# Designing a minibinder against a Streptomyces winged helix protein

The target is a winged helix DNA-binding protein from Streptomyces.

Target sequence: MPGGPTSPQLAVLALLAVEQPLDQQTIGERGGFDKSTCGYLIDRMDRAGLIHAAVDPANRRRKLVHLTPEGRSTLDETLPVTRQVEDTMTASLTQSERTELNRLLAKMLTLQGAGSAP

Starting binder sequence: MSKETKKKIVELMREIAELYAKIAGPEAYEEFKKGFDKIYNDESLSDEEKARKMMDYGVKALKERGLKELAQHFGFIMALGEFLLKEADKND

A model of the two together, with the target as the first chain:
């Protein structure tokens, strides 16, 4: 059974959900990925149908990335249940730092889920 | 209601940014904290602008110090924060 998106994949989905299309360079800059890592990540996500990446017809040196409906659904399903940052993303943090980060993340996610109607 | 929720999200994003400044080490801490505080306390910026500027500043600053994995961690968390800000508008 395939698992949910990895943390780098979730980051790309979130970036695109805020603003799309983005070129591959901008995704790397905002997400902190170097060029080779970003290229590999985008290619894998495109093959998985989470995003769609295509050469910009107005500038063939750019690759524009769009969020697919499947990618948006994956983001929406994964984010509300995300309570902890994955260990592979936080390997350099101490246990205390990881605990504090997860506490802050949980607060942020609860605020979004706790919104109320008038 | 969404306006207060958005302010709380940005405040938490600033707390997270300060945590990453501490993780980056004592030599970087004062520089990064000053950079984040300048953005957060700039009353000319909307909540969305604060979130975007904090993300961009922190990722760049961490990468320039050679802390590439930490920059990715930070970028991920801030991207989630930006997304939650956008969703707060929709739930209004």
């Amino acid at each position: 059974m395939p698992g949910g998106p990895t943390s780098p994949q979730l980051a790309v989905l979130a970036l695109l959900a805020v603003e799309q299309p983005l070129d591959q360079q901008t995704i790397g800059e905002r997400g902190g990925f170097d060029k080779s890592t970003c290229g590999y990540l985008i290619d894998r996500m495109d093959r998985a149908g989470l995003i769609h990446a295509a050469v910009d017809p107005a500038n063939r040196r750019r690759k524009l990335v769009h969020l697919t409906p499947e990618g948006r659904s994956t983001l929406d399903e994964t984010l509300p249940v995300t309570r902890q940052v994955e260990d592979t993303m936080t390997a350099s943090l101490t246990q205390s730092e990881r605990t504090e980060l997860n506490r802050l993340l949980a607060k942020m996610l609860t605020l979004q889920g706790a919104g109320s109607a008038p | 209601m969404s306006k207060e929720t958005k302010k709380k999200i940005v405040e938490l994003m600033r707390e997270i940014a300060e945590l990453y400044a501490k993780i980056a080490g004592p030599e970087a801490y004062e520089e990064f904290k000053k950079g984040f505080d300048k953005i957060y306390n700039d009353e000319s910026l909307s909540d969305e602008e604060k979130a975007r500027k904090m993300m961009d500043y922190g990722v760049k600053a961490l990468k320039e110090r050679g802390l590439k994995e930490l920059a990715q961690h930070f970028g991920f968390i801030m991207a989630l924060g930006e997304f939650l800000l956008k969703e707060a508008d929709k739930n209004d």

Each structure and effect described here comes from computational prediction, not measurement.

1. The starting binder serves as the working design, and the first variant changes its helix 4: Q to I at position 72, E to F at 82 and F to K at 83. It is predicted to bind far more weakly, and no reliable model of the complex emerges. The original F83 lies against target A17, R72, L75 and L79. Lysine would bring a positive charge to this largely nonpolar patch and its arginine, a plausible but unisolated cause. The changes are dropped.

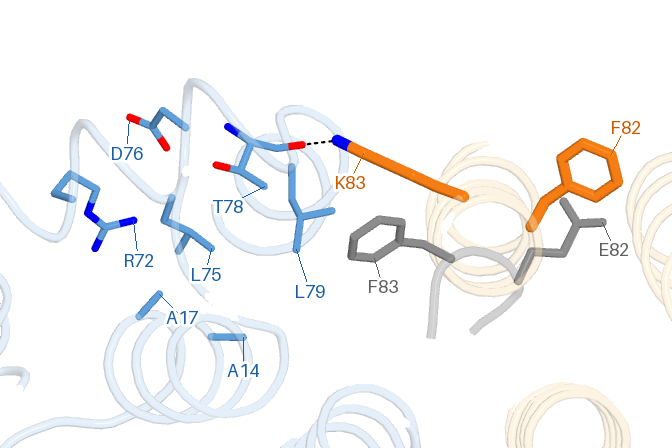
Binder changes F to K at 83 and E to F at 82 near target A17, R72, L75 and L79, with old side chains gray, new ones orange and target residues blue. Throughout, dashed lines are the polar contacts of just the one model drawn; a bond that most other predictions lack is treated as absent in the text.

2. Changing Q to I at position 72 and A to L at 79 is computed to be strongly unfavorable, leaving the binder's placement uncertain. In the working design, which stays, Q72 meets target loop residues G32 and F33, and A79 touches target L15. Isoleucine removes a polar amide from beside the loop, while leucine may be too large for the space alanine fills.

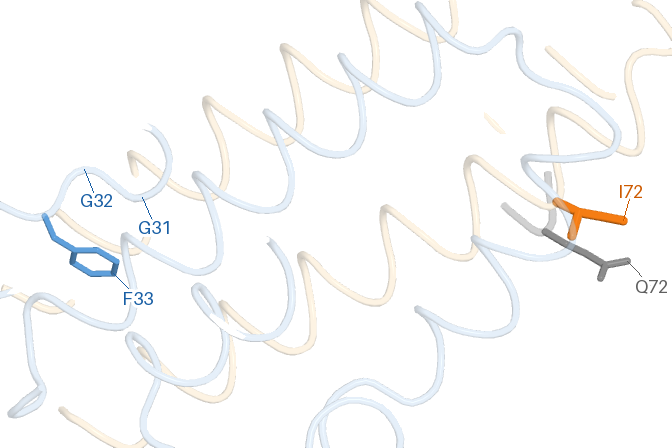
The change of Q to I at binder position 72, beside target G31, G32 and F33.

3. This variant has K to E at position 8, I to V at 9, R to K at 52 and F to I at 83. A much weaker binder is expected, and it is set aside. Binder positions 8 and 9 both touch target L111 afterward, and K52 preserves the salt bridge to target E19. I83, however, reaches only target A14 and A17, giving up R72, L75 and L79. The shorter, branched side chain probably covers this patch less well than the ring.

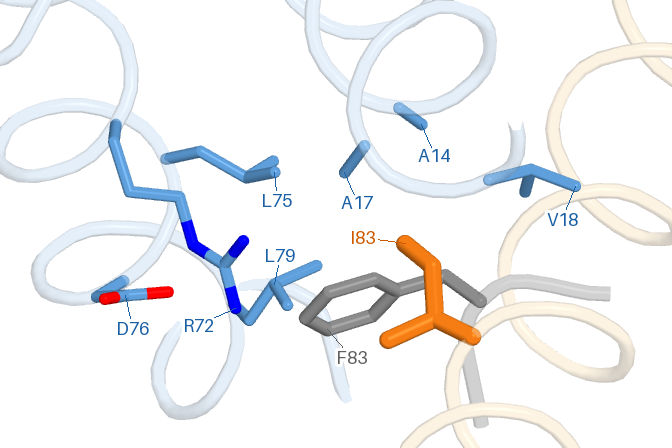
The change of F to I at binder position 83, among target A14, A17, R72, L75 and L79.

4. With L to F at position 12, E to T at 15 and R to L at 52, the binder is predicted to bind much more weakly and has no dependable docked position. In the working design, which is retained, L12 and E15 of helix 1 lie along target L104, K107 and M108. Leucine at 52 cannot form arginine's salt bridge to target E19, and a ring at 12 may crowd the target helix.

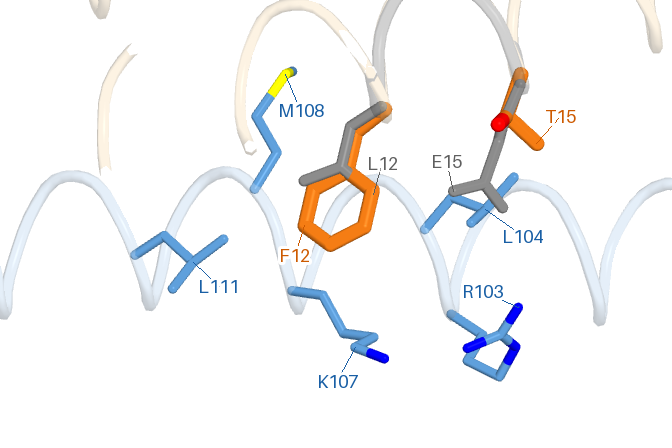
Binder changes L to F at 12 and E to T at 15, facing target L104, K107 and M108.

5. The changes I to N at position 23, R to A at 52, I to L at 77 and K to R at 90 are predicted to destabilize the complex greatly. N23 still touches target L93 and forms a hydrogen bond to E97, and L77 stays against target L101. Neither A52 nor R90 holds a lasting contact. Loss of the salt bridge from binder position 52 to target E19 is a likely contributor. None of the changes is kept.

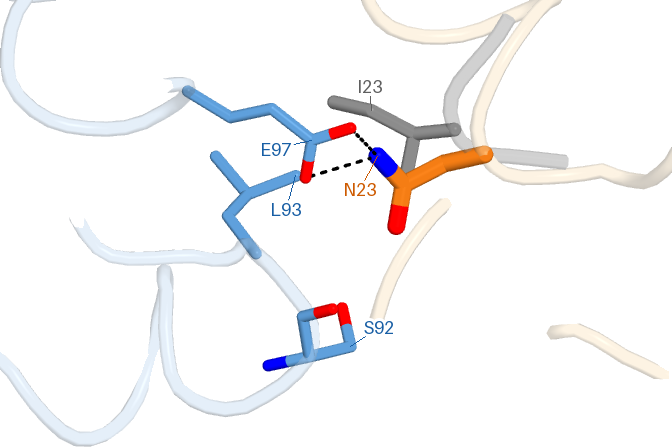
The change of I to N at binder position 23, near target S92, L93 and E97.

6. Here the changes are L to I at position 12, Y to F at 20, I to R at 23 and H to N at 73. The variant is predicted to bind more tightly and becomes the working design. I12 adds contact with target L104, and F20 meets target L101 as tyrosine did. R23 keeps its predecessor's contacts while adding a salt bridge to target E97 and a hydrogen bond to the S92 backbone. N73 exchanges hydrogen bonds with the backbone of target M89 and T90 for one with S92. The gain belongs to the set as a whole.

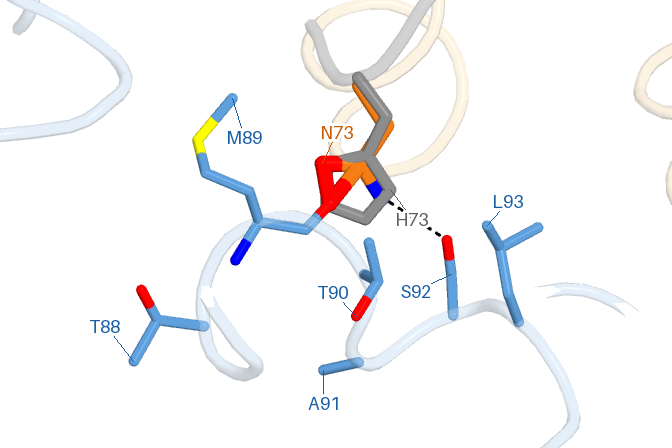
The change of H to N at binder position 73, beside target M89, T90, A91 and S92.

7. Replacing K with S at position 8, K with L at 63 and F with I at 83 is computed to be unfavorable, so the working design stands. S8 maintains contact with target L111, and L63 settles against target G32, which lysine only grazed. I83 again retains target A14 and A17 but loses R72, L75 and L79. The same loss in a different combination strengthens the inference that the ring matters.

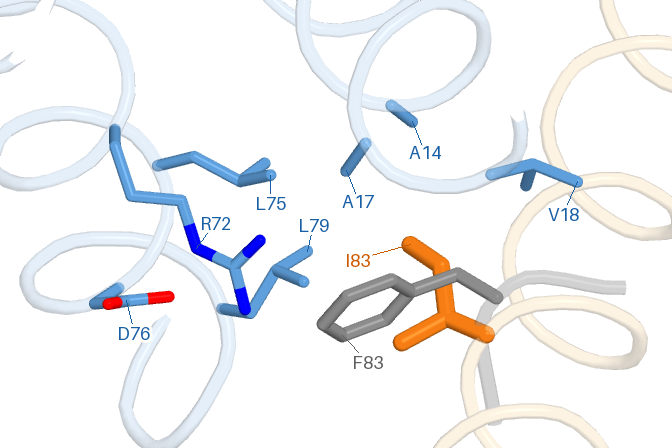
The change of F to I at binder position 83, with target A14, A17, R72, L75 and L79.

8. A variant with I to P at position 9, I to E at 77 and E to A at 87 is expected to be a far weaker binder, with no trustworthy bound structure. Each change has a plausible cost. Proline can disrupt helix 1 where I9 meets target M108 and L111, glutamate puts a charge where I77 touches target L101, and alanine forfeits the salt bridge from E87 to target R72. The variant is discarded.

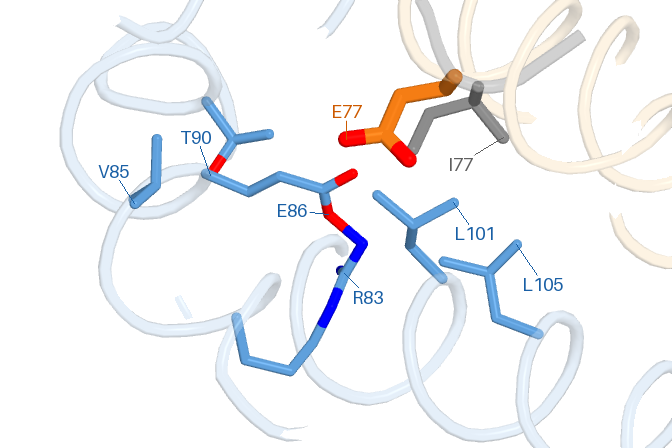
The change of I to E at binder position 77, near target V85, L101 and L105.

9. The changes F to Y at position 20, E to I at 69, N to D at 73 and E to K at 82 are predicted to destabilize the complex severely and are not adopted. The binding arrangement becomes uncertain. Tyrosine at 20 was accommodated in the starting design, so suspicion falls more on the others. Aspartate lacks the hydrogen bond donor that N73 offers near target S92, E69 borders the same loop, and E82 touches target V18.

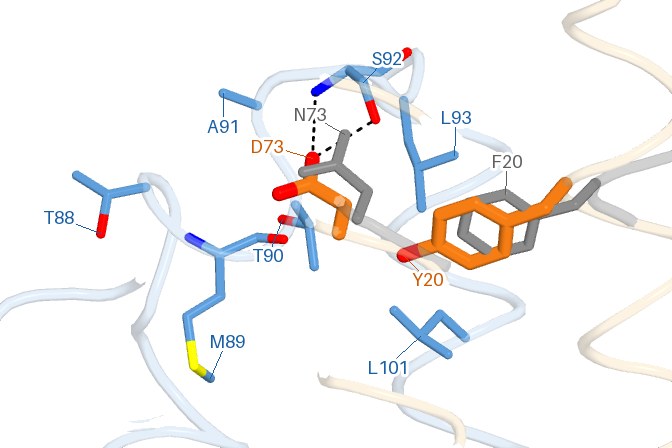
Binder changes N to D at 73 and F to Y at 20, near target M89, S92, L93 and L101.

10. Next come E to K at position 15, L to R at 19, F to M at 20 and M to R at 55. Much weaker binding is predicted, without a credible placement, and the working design is unchanged. Although the target's E97 and E100 might seem to invite positive charge, binder L19 also touches target L101, and E15 touches L104. Arginine at 55 would face target L15 and R30, possibly adding repulsion to a loss of nonpolar contact.

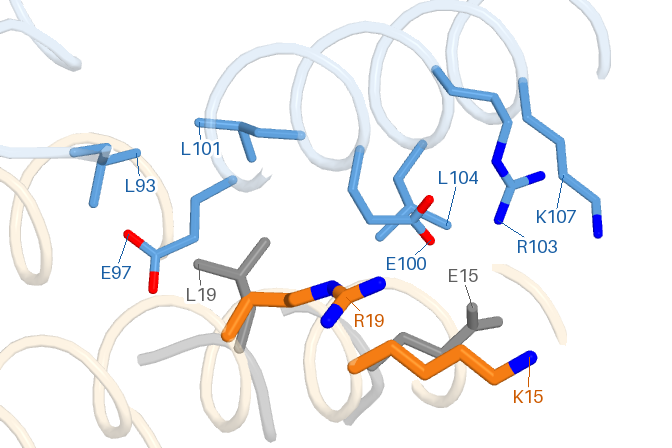
Binder changes L to R at 19 and E to K at 15, facing target E97, E100, L101 and L104.

11. Changing R to Q at position 52, E to S at 69 and L to V at 70 is computed to be highly unfavorable. Binder positions 69 and 70 make only glancing contact around target S92, before and after. The clearest difference is at 52, where neutral glutamine merely brushes target E19 and R30 and the salt bridge disappears. That pairing appears worth having despite arginine's closeness to the like-charged R30. The working design remains.

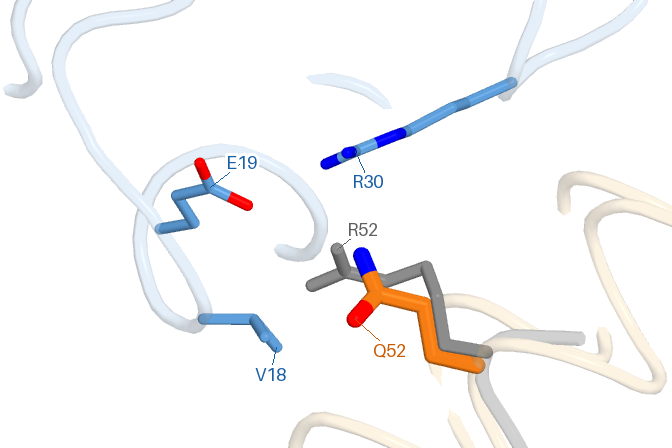
The change of R to Q at binder position 52, near target V18, E19 and R30.

12. With F to W at position 20 and E to T at 69, the variant is expected to be a much weaker binder and is rejected. W20 adds target L93 to its contact with L101, but T69 loses its light touch on the target loop, and binder N73 loses its hydrogen bond to S92. The larger ring may disturb the fit beside this loop, though these modest differences do not fully explain so large an effect.

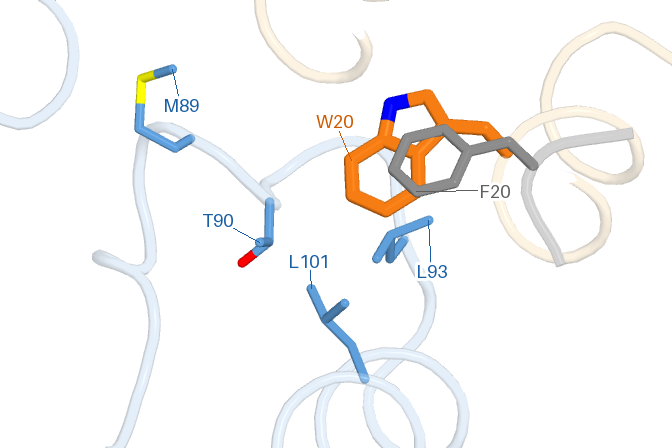
The change of F to W at binder position 20, near target M89, T90, L93 and L101.

13. The changes S to A at position 2, K to E at 8 and D to E at 56 are predicted to stabilize the complex, and all enter the working design. Binder position 2 has no persistent contact, and position 8 touches target L111 with either residue. On helix 3, D56 only skimmed target R30, whereas the longer E56 forms a salt bridge with it. Binder K63 also gains a hydrogen bond to the target F33 backbone. The added reach at 56 is an attractive explanation, although it is not tested alone.

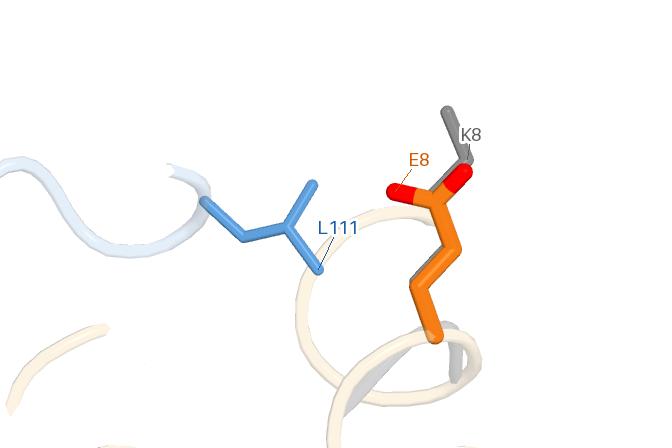
The change of K to E at binder position 8, beside target L111.

14. Substituting I with E at position 12 and R with F at 23 gives a variant predicted to bind more tightly, and it becomes the working design. E12 gives up target L104 but forms a salt bridge to K107 while still touching M108. F23 loses arginine's polar bonds, keeps target L93 and E97, and reaches L101. Nearby, binder L19 gains target L101 and L104. Helix 1 seems well served by a charge facing the lysine and a ring facing the leucines.

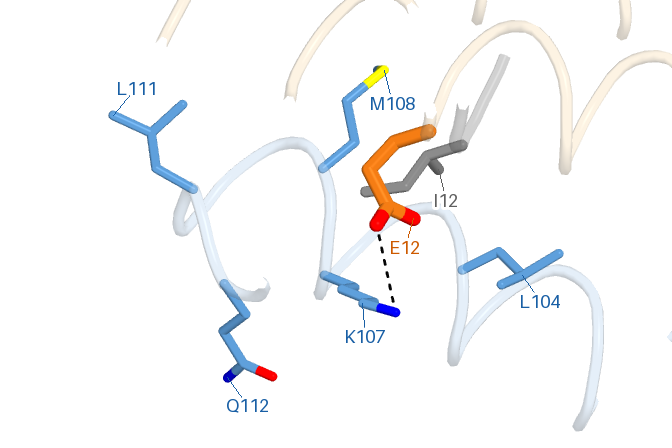
The change of I to E at binder position 12, near target L104, K107, M108 and L111.

15. This variant carries N to W at position 73, F to L at 83 and K to Q at 90. It is computed to be unfavorable and is not carried forward. W73 reaches target S7 and V85 but loses the hydrogen bond to the M89 backbone, and binder E69 loses its bonds to the backbone of target A91 and S92. L83 retains only target A17. Q90 removes a like charge from near target R72, but any benefit appears to be outweighed.

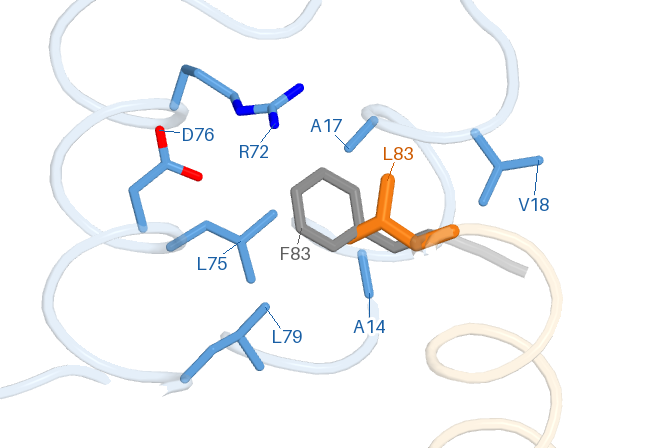
The change of F to L at binder position 83, among target A17, R72, L75 and L79.

16. Changing I to L at position 9 and F to R at 23 is predicted to weaken binding, so the working design is kept. L9 adds target M108, and R23 recovers its bonds to target E97 and the S92 backbone. However, position 23 loses target L101, and binder L19 loses both L101 and L104. Arginine belonged to an earlier improvement, but in this setting nonpolar coverage seems more valuable, with the caveat that position 9 also changes.

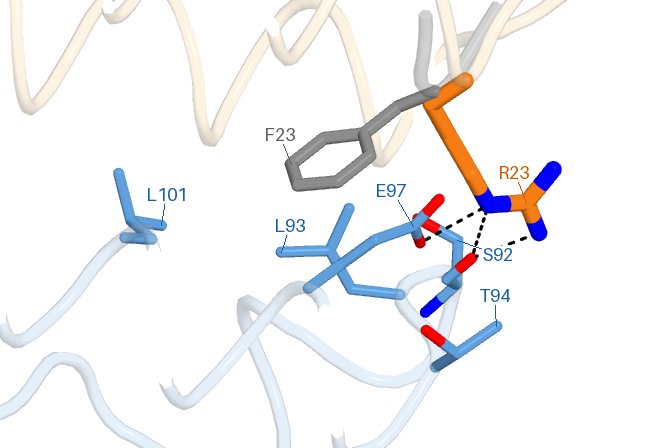
The change of F to R at binder position 23, near target S92, L93, E97 and L101.

17. The changes V to I at position 59, I to L at 77 and K to N at 86 leave predicted binding essentially unchanged, and they are not adopted. I59 makes fuller contact with target R30 and G32, L77 keeps target L101 and L105 but not V85, and N86 still touches target V18. Binder E15 gains a salt bridge to target K107 as E56 loses its bridge to R30. Gains and losses may simply cancel.

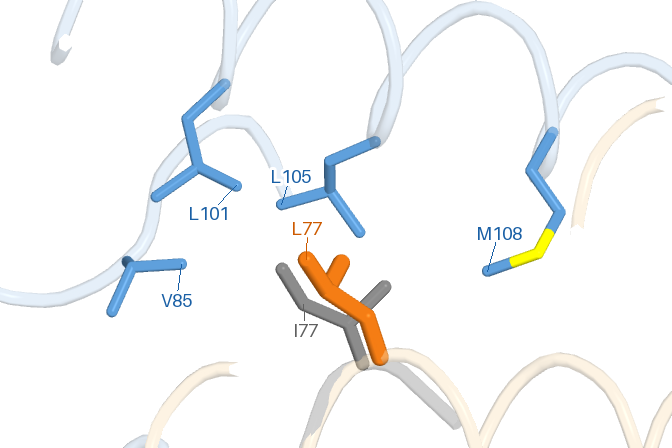
The change of I to L at binder position 77, near target V85, L101 and L105.

18. A variant with R to L at position 52, K to E at 68, F to Y at 76 and F to M at 83 is predicted to destabilize the complex markedly and is dropped. L52 touches target R30 but has no bridge to E19, and E68 makes no lasting contact. Y76 exchanges target S7 and V85 for M89. M83 covers much of the old patch but misses target R72, while binder L80 loses target L10 and L79. The cost may be spread over helices 3 and 4.

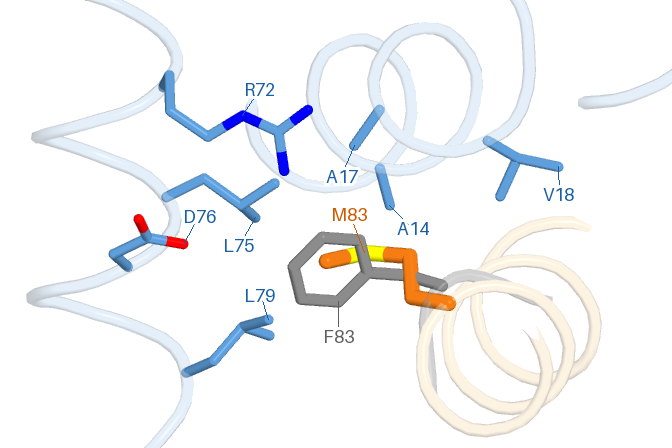
The change of F to M at binder position 83, among target A14, A17, V18, L75 and L79.

The best design is variant 14, which accumulates the changes of variants 6, 13 and 14. It has a confidently modelled interface and is predicted to bind far more tightly than the starting binder.

Final binder sequence: MAKETKKEIVEEMREIAELFAKFAGPEAYEEFKKGFDKIYNDESLSDEEKARKMMEYGVKALKERGLKELAQNFGFIMALGEFLLKEADKND

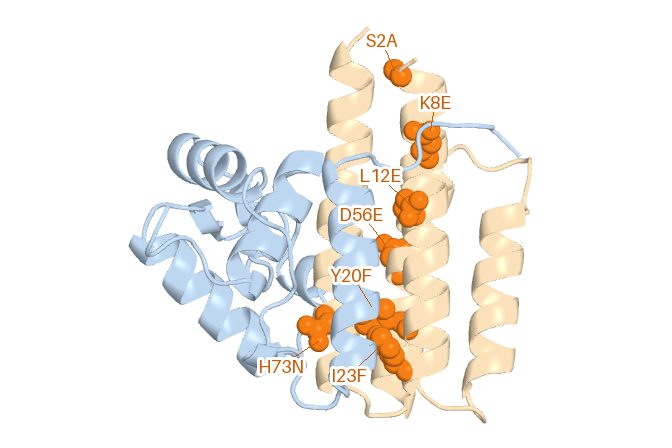
The whole final complex, with the target pale blue, the binder pale orange and side chains that differ from the start as orange spheres.

The predictions favor a broad nonpolar interface built on binder helices 1 and 4. On helix 1, I16, L19, F20 and F23 together cover target L93, L101, L104 and M108. On helix 4, F76, I77, L80 and L84 meet a surface that includes target L10, A11, V85, L105 and L109. Phenylalanine appears preferred at binder position 83, where it spans target A17, R72, L75 and L79. Every variant replacing it is predicted to be weaker, though always alongside other changes.

Around this surface, the predictions favor charges that can reach a partner: binder E12 to target K107, R52 to E19, E56 to R30 and E87 to R72. Arginine at 52 is replaced only in much weaker variants by prediction, including one with lysine. Polar side chains suit the target's exposed backbone, with binder K63 bonding to G28 and F33, and E69 and N73 to the stretch from M89 to S92.

The changes to avoid, as far as these combined variants can show, are new charges at binder positions 19, 55, 77 and 83, proline within helix 1, tryptophan at 20 or 73, and loss of the pairing with target E19.